Q: What is the target, and where is its binding site?

A: It is mitochondrial single-stranded DNA-binding protein from Chelicerata. The site spans several strands and nearby loops, mixing hydrophobic and charged side chains. Every structure and binding outcome here is computed; none is measured.

Q: The target sequence is: MSIGAKKISKLCAGLFLRSRPDVSLLRRLFCEERPSTLEKSINQVTLLGRVGIEPQLRGTDSNPVVVFTLATNSNYRYESGEVQQKTQWHRISVFKPFLRNSVHQYTRKGSRVLVQGRLVYGEITDAKGATHVTSTVVADDVIFLSQGARTSTTEDEHLADSSY

The starting design, a 90-residue minibinder, is: GVEISVDIDNDDGRLVRVRIRVPASLVRRPGGQPILYNPLKRRLPGLDDEEAEEIINIMLNMMKDEFPEFVPDDDDDDWVIFRFEFVIRN

Backbone model:
């Protein structure tokens, strides 16, 4: 008895033998089982770095946003053994009211923060067919790890210098 | 005119695709993008109100802050198309 025993029973649908169901319809419904109907997507970004451009309030009174940049660094090692540090800048957009106000009030250039959010792409196409793509990380959370490295006073510099 | 289409793709796990075709002059002028708020809101039924509001705010912000340098200097007949794609969170 082969594996086709599963199809059999459909003959055991012989319990409904007053008319056979339309097999092409059943196959259509069943065979439209598709990878994508059960497939889900995840869009989650986690970035840990330092604030570059200080948070700026933009948008309108009815649609406000706070925007800043976040620098992340990575080391890239070549086959030669050479190590090169590479900095990437990420645009962060904060729309959530409480978070937006907190970021605007307390975050400065040089602050070390953890951003959790999602990546959003936008595209513009003009009538001539030219396209331009940009992206932003829409923050779901911003976790403050430390203030900017420096005040305008020199006492902190002296102390930090001895910490090296 | 303004054309807005929204496609929610349940087969790919809850993607929302938004396409907006607008006159370039509307996008270039100050305050033009807020005119799109109500048309967009009407085309996102079935989303949680908070999520729909968030998506609209992201789109309007990107149109205002990210794209203005790419909107062509026009004669009055020029248009642009914006496309956005969102993964809906549940």
């Amino acid at each position: 008895m082969s594996i086709g025993a599963k199809k059999i029973s459909k003959l055991c649908a012989g319990l409904f033998l007053r008319s056979r169901p339309d097999v092409s319809l059943l196959r259509r419904l069943f065979c439209e089982e598709r990878p994508s109907t059960l497939e889900k997507s995840i869009n989650q970004v986690t970035l840990l770095g330092r604030v570059g451009i200080e948070p700026q309030l933009r948008g309108t009174d009815s649609n406000p946003v706070v925007v800043f940049t976040l620098a992340t660094n990575s080391n890239y090692r070549y086959e030669s053994g050479e190590v090169q540090q590479k900095t990437q800048w990420h645009r962060i957009s904060v729309f959530k009211p409480f978070l937006r106000n907190s970021v605007h009030q307390y975050t400065r250039k040089g602050s070390r923060v953890l951003v959790q959010g999602r990546l959003v792409y936008g595209e513009i196409t003009d009538a001539k067919g030219a396209t331009h793509v940009t992206s932003t990380v829409v923050a779901d959370d911003v976790i403050f790890l430390s203030q900017g490295a420096r005040t305008s006073t020199t006492e902190d510099e002296h102390l930090a210098d001895s910490s090296y | 005119g303004v054309e807005i289409s929204v496609d929610i793709d349940n087969d790919d796990g809850r993607l929302v695709r938004v396409r907006i075709r607008v006159p370039a002059s509307l996008v270039r002028r100050p305050g033009g993008q807020p005119i799109l708020y109500n048309p967009l809101k009407r085309r996102l039924p079935g989303l949680d109100d908070e999520e729909a509001e968030e998506i609209i705010n992201i789109m309007l912000n990107m149109m205002k802050d990210e794209f203005p340098e790419f909107v062509p200097d026009d004669d009055d007949d020029d248009w642009v198309i914006f496309r956005f794609e969102f993964v809906i969170r549940n």

Each trial modifies the best design so far, the current lead. In trial 1, does E66L make binding tighter or looser?

A: Far looser, the prediction says. The binder's E66, on helix 3, forms a salt bridge with target R91 and both touches and hydrogen-bonds to target T134. Leucine can make neither polar bond, which may explain why the variant has no reliable placement on the target.

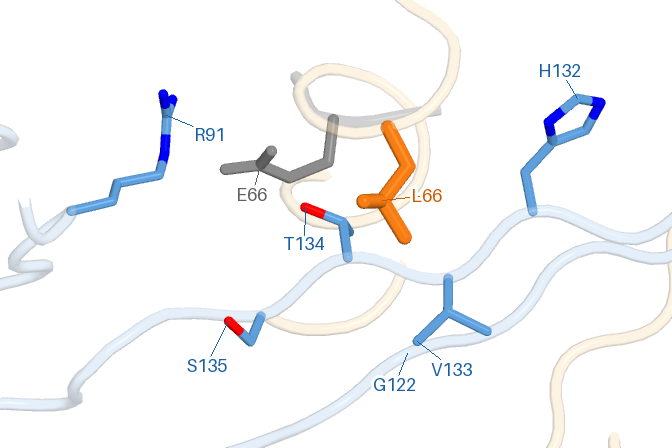
E66L overlaid on the earlier pose near target R91 and T134, with the old side chain gray, the new one orange and target residues blue. Dashes in these pictures mark polar contacts in a single prediction; the description keeps to bonds found in a majority of the models.

Q: Should I prioritize trial 2, F67T?

A: No, predicted binding falls sharply. The binder's F67, also on helix 3, lies against target G122, E123, I124 and T134. Small, polar threonine probably covers that patch poorly and suits a helix less well. No convincing complex emerges.

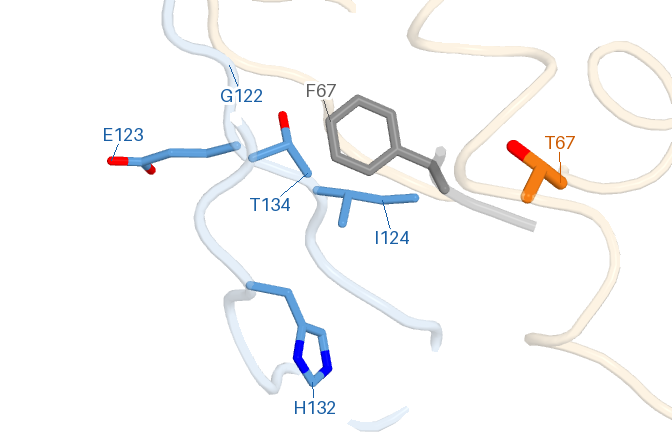
F67T beside target G122, E123, I124 and T134.

Q: Would trial 3, W79V with R89N, be preferred over the current lead?

A: No, the current lead is predicted to bind far better. On binder strand 3, W79 touches target A127 and shares a backbone hydrogen bond with it, while the binder's loop residue R89 forms a salt bridge with target D140. The variant gives up a large ring and a charge and cannot be placed reliably. Either loss could be responsible.

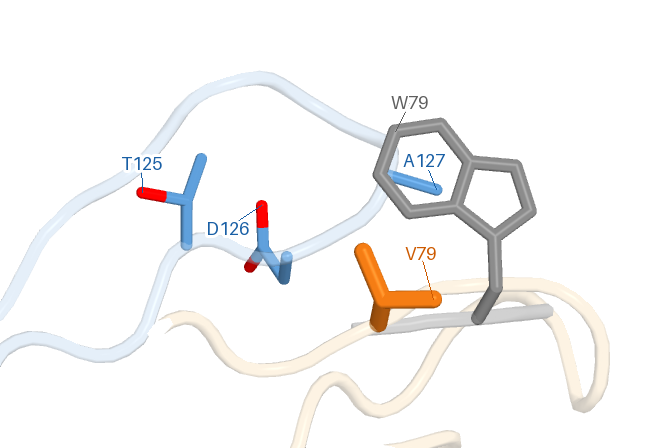
W79V overlaid on the earlier pose near target T125, D126 and A127.

Q: In trial 4, does W79E alone tighten or loosen binding?

A: It loosens predicted binding greatly, leaving the pose uncertain. Glutamate could in principle keep the backbone bond to target A127, but it lacks the ring and may be repelled by nearby target D126.

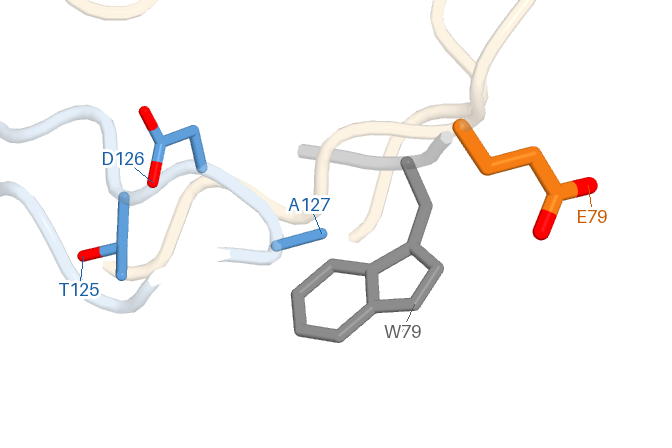
W79E overlaid on the earlier pose near target D126 and A127.

Q: Is trial 5, D12Y with F82Q, one to prioritize?

A: No, computed binding drops steeply, with no dependable pose. The binder's loop residue D12 only grazes target E39 and S41, whereas its F82, on strand 3, rests on target I124. Making that hydrophobic contact polar is a plausible cause, though neither change is tested alone.

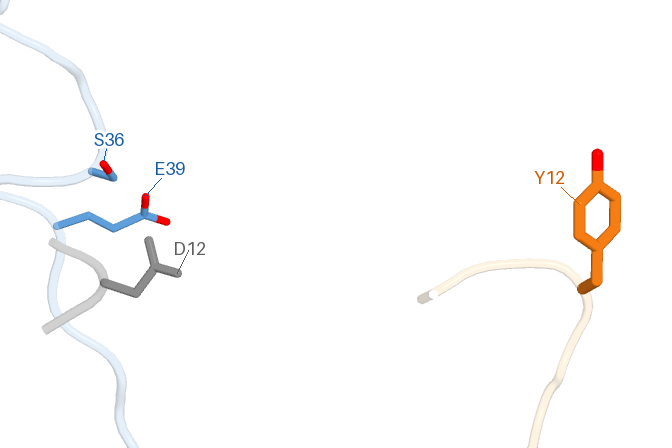
D12Y overlaid on the earlier pose near target S36 and E39.

Q: Would N61F be preferred in trial 6?

A: Yes, it is predicted to bind better and becomes the current lead. On binder helix 3, N61 contacts target V65 and F95; phenylalanine keeps both and adds V67. An aromatic ring probably suits this hydrophobic patch better than an amide does. Elsewhere, binder N57 gains a backbone hydrogen bond to target N63, while some packing on target T134, D126 and A127 disappears.

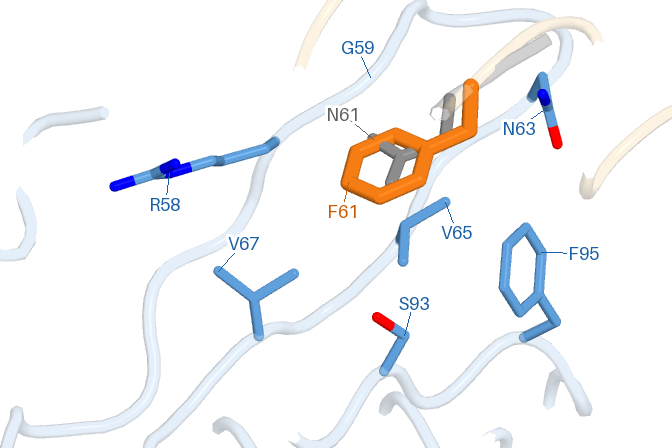
N61F among target V65, V67 and F95.

Q: Does N10E, in trial 7, bind more tightly or more loosely?

A: Neither; modelled binding is about the same, so the current lead stays. The binder's N10 sits in a loop and only brushes target T37, and glutamate finds no lasting partner.

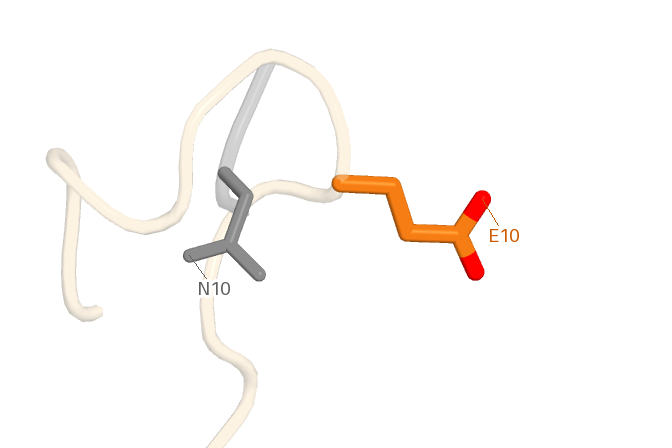
N10E, with the old binder overlaid on the new pose and no target residue close enough to show.

Q: Should I prioritize V87I, trial 8?

A: There is no particular reason to, as predicted binding holds level. On binder strand 3, V87 sits against target S41 and N43. Isoleucine only skims them, so its extra carbon seems to offer these polar residues little.

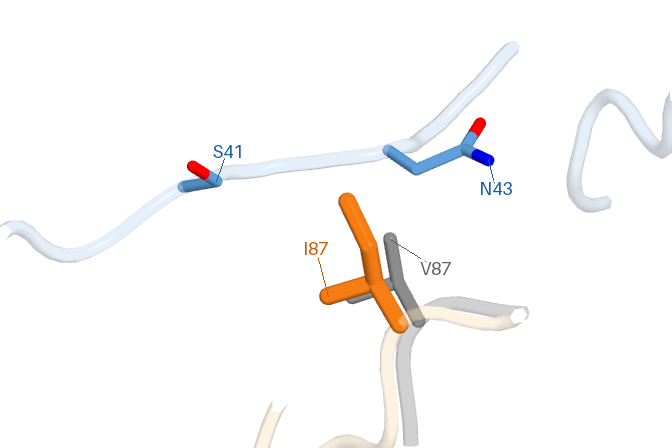
V87I beside target S41 and N43.

Q: Would trial 9, I81T, engage the target better than the current lead?

A: No, neither is expected to bind better. Either residue on binder strand 3 makes a backbone hydrogen bond with the backbone of target T125. Both are branched side chains suited to strands, which may explain the tolerance.

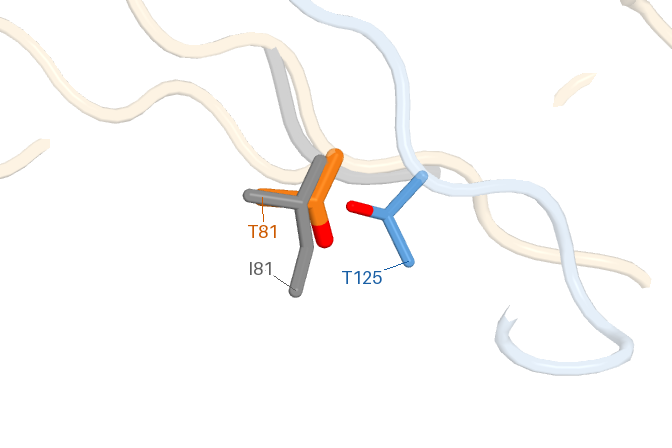
I81T beside target T125.

Q: Is binding tighter or looser in trial 10, with V80Y and F82E?

A: Much looser in the prediction, with no trustworthy pose. The binder's V80 and F82 both press on target I124 from strand 3. Tyrosine may crowd that spot, and glutamate brings charge to a hydrophobic surface. Both variants with a polar residue at 82 fare badly, but each carries a second change.

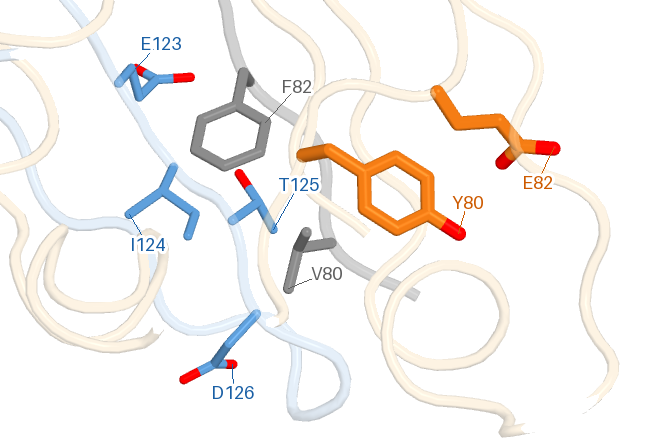
V80Y and F82E overlaid on the earlier pose near target E123 through D126.

Q: Does P68E, trial 11, deserve priority?

A: Yes, predicted binding rises, and P68E joins N61F in the current lead. Neither residue at this helix 3 position keeps a target contact, so the contacts offer no direct explanation. Replacing proline may steady the helix. Elsewhere, binder F61, P72 and W79 gain packing on target G59, D126 and A127 respectively, while binder N57 loses it on target F95.

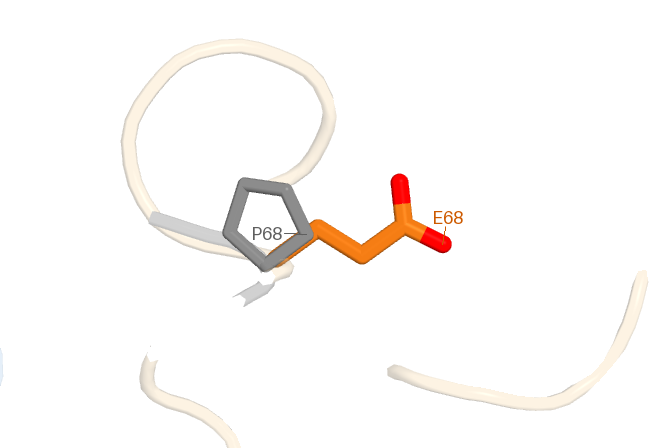
P68E, with no target residue close enough to show.

Q: Would trial 12, E66M with F67V, be preferred?

A: Yes, it is modelled to bind better, and both changes are carried forward. Binder position 66 loses its salt bridge to target R91, but methionine covers target G122, E123, I124 and T134, the patch F67 vacates. V67 only grazes I124. Binder M62 also gains contact with target V120 and Y121, and binder Q33 hydrogen-bonds to target N63.

Although E66L and F67T each fare badly, here the smaller valine may make room for flexible methionine to take over the ring's role. Neither change can be credited alone.

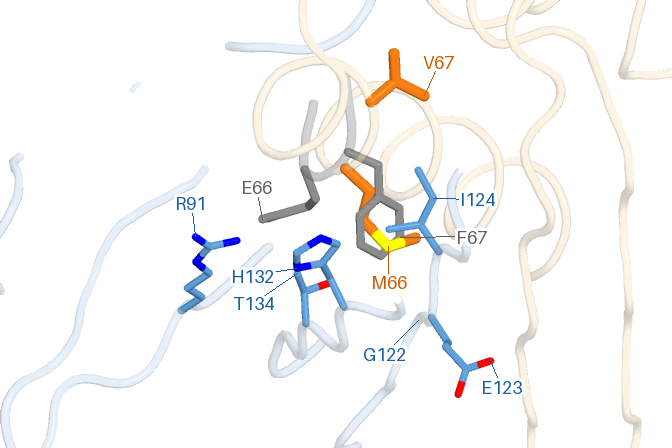
E66M and F67V near target R91, G122, E123, I124 and T134.

Q: In trial 13, do D11G and N57S tighten or loosen binding?

A: Neither; computed binding is similar, and the current lead stands. Glycine reduces the binder loop's contact with target L38 to a light touch. On helix 3, serine keeps N57's backbone hydrogen bond to target N63 and its contact with target F95, trading packing on N63 for another hydrogen bond.

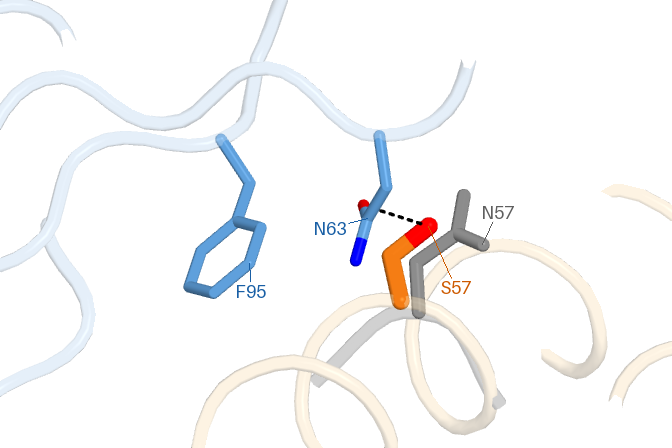
N57S beside target N63 and F95.

Q: Should I prioritize N57P, trial 14?

A: No, predicted binding falls. Proline retains the backbone bond to target N63 and contact with target F95, but no longer packs against N63, and binder Q33 loses its bond to that residue. Since the serine variant holds up, proline's rigid ring may be straining helix 3.

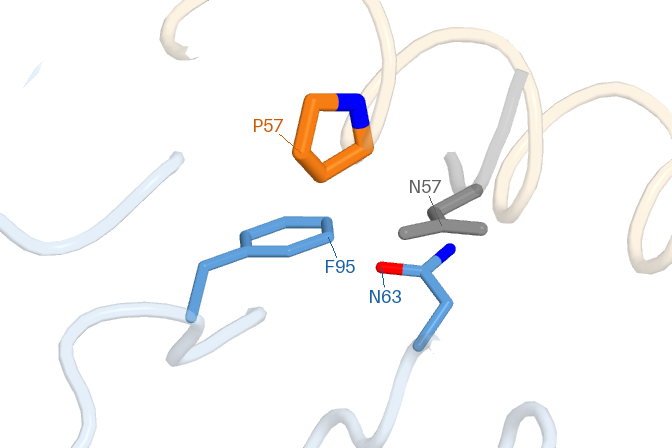
N57P beside target N63 and F95.

Q: Would trial 15, K64R with V87I, be preferable?

A: No, predicted binding is about equal. On binder helix 3, K64 has no persistent partner, and arginine, with the same charge, just reaches target G59 and T60. Isoleucine at 87 keeps valine's contact with target S41 but loses N43.

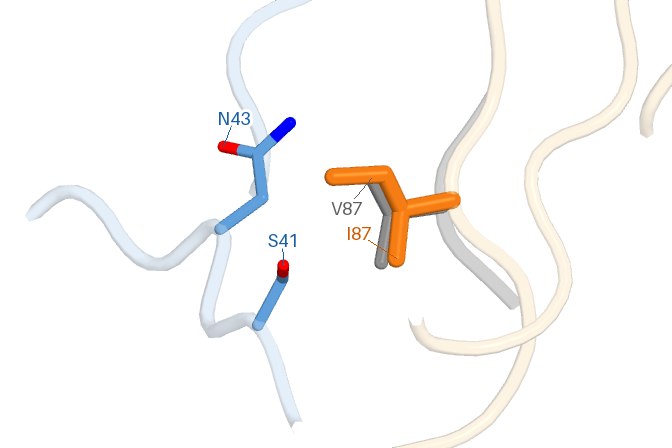
V87I beside target S41 and N43.

Q: Does trial 16, D11G with V71L, bind more tightly or more loosely?

A: Far more loosely, by prediction. Both positions lie in binder loops. Position 11 leaves target L38 and only brushes K40, while position 71 loses its faint contact with target I124. Binder Q33, M62 and F70 also lose contacts. D11G is tolerated alongside N57S, so suspicion falls on V71L or the combination; leucine might disturb the loop after helix 3.

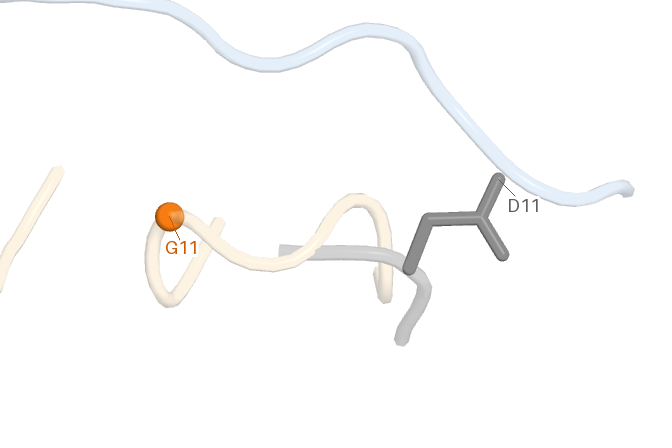
D11G, with the old binder overlaid on the new pose and no target residue close enough to show.

Q: Trial 17 makes N10E on the current lead. Should I prioritize it?

A: No, modelled binding falls. Neither loop residue holds a target contact, yet the pose shifts. Binder D74 gains a hydrogen bond to target A127's backbone but meets the like-charged target D126, while binder Q33 and F70 lose contacts with target N63 and T134. The shift has no clear local cause. N10E is neutral in trial 7, so its effect seems to depend on the surrounding design.

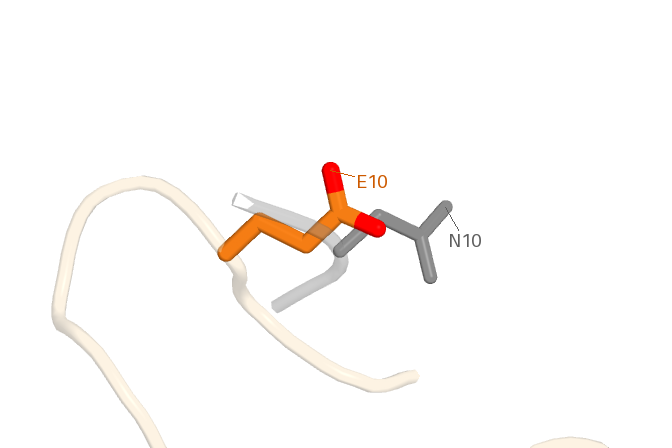
N10E, with no target residue close enough to show.

Q: Would D7E be preferred in trial 18?

A: No, it is expected to bind about as well. The change keeps the charge on binder strand 1, and neither side chain consistently reaches the target.

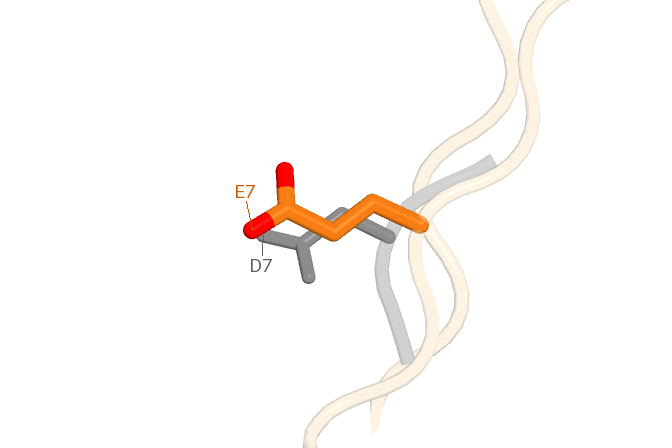
D7E, with no target residue close enough to show.

Q: Which design is best overall?

A: The lead from trial 12, carrying N61F, E66M, F67V and P68E. It is predicted to bind far better than the start, with a confidently modelled interface.

Its sequence is: GVEISVDIDNDDGRLVRVRIRVPASLVRRPGGQPILYNPLKRRLPGLDDEEAEEIINIMLFMMKDMVEEFVPDDDDDDWVIFRFEFVIRN

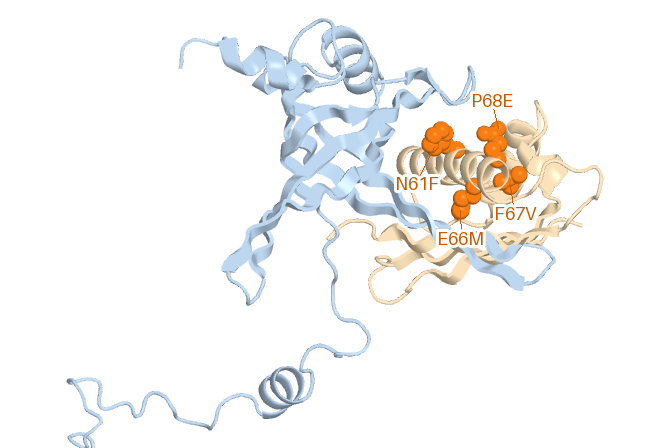
The final complex, with the target pale blue, the binder pale orange and the changed side chains as orange spheres.

Q: What does this target want from a binder?

A: The predictions favor a hydrophobic helix face beside a strand that pairs with the target's backbone. On the helix, that means an aromatic ring at 61 against target V65, V67 and F95, and nonpolar cover for target G122 through I124 and T134, best supplied here by M66 in combination with V67. Binder I58, M62 and F70 extend that face, and E54 and D65 add salt bridges to target arginines, though these five go untested. At 68, glutamate is favored over proline.

On the strand, binder positions 81 and 83 bond to the backbone of target T125 and E123, and 81 accepts isoleucine or threonine. The predictions favor keeping W79, along with hydrophobic V80 and F82 against target I124.

They disfavor proline at 57, E66L or F67T alone, and the variants with a polar residue at 82. Even loop changes with little target contact, such as N10E or D11G with V71L, can lower predicted binding.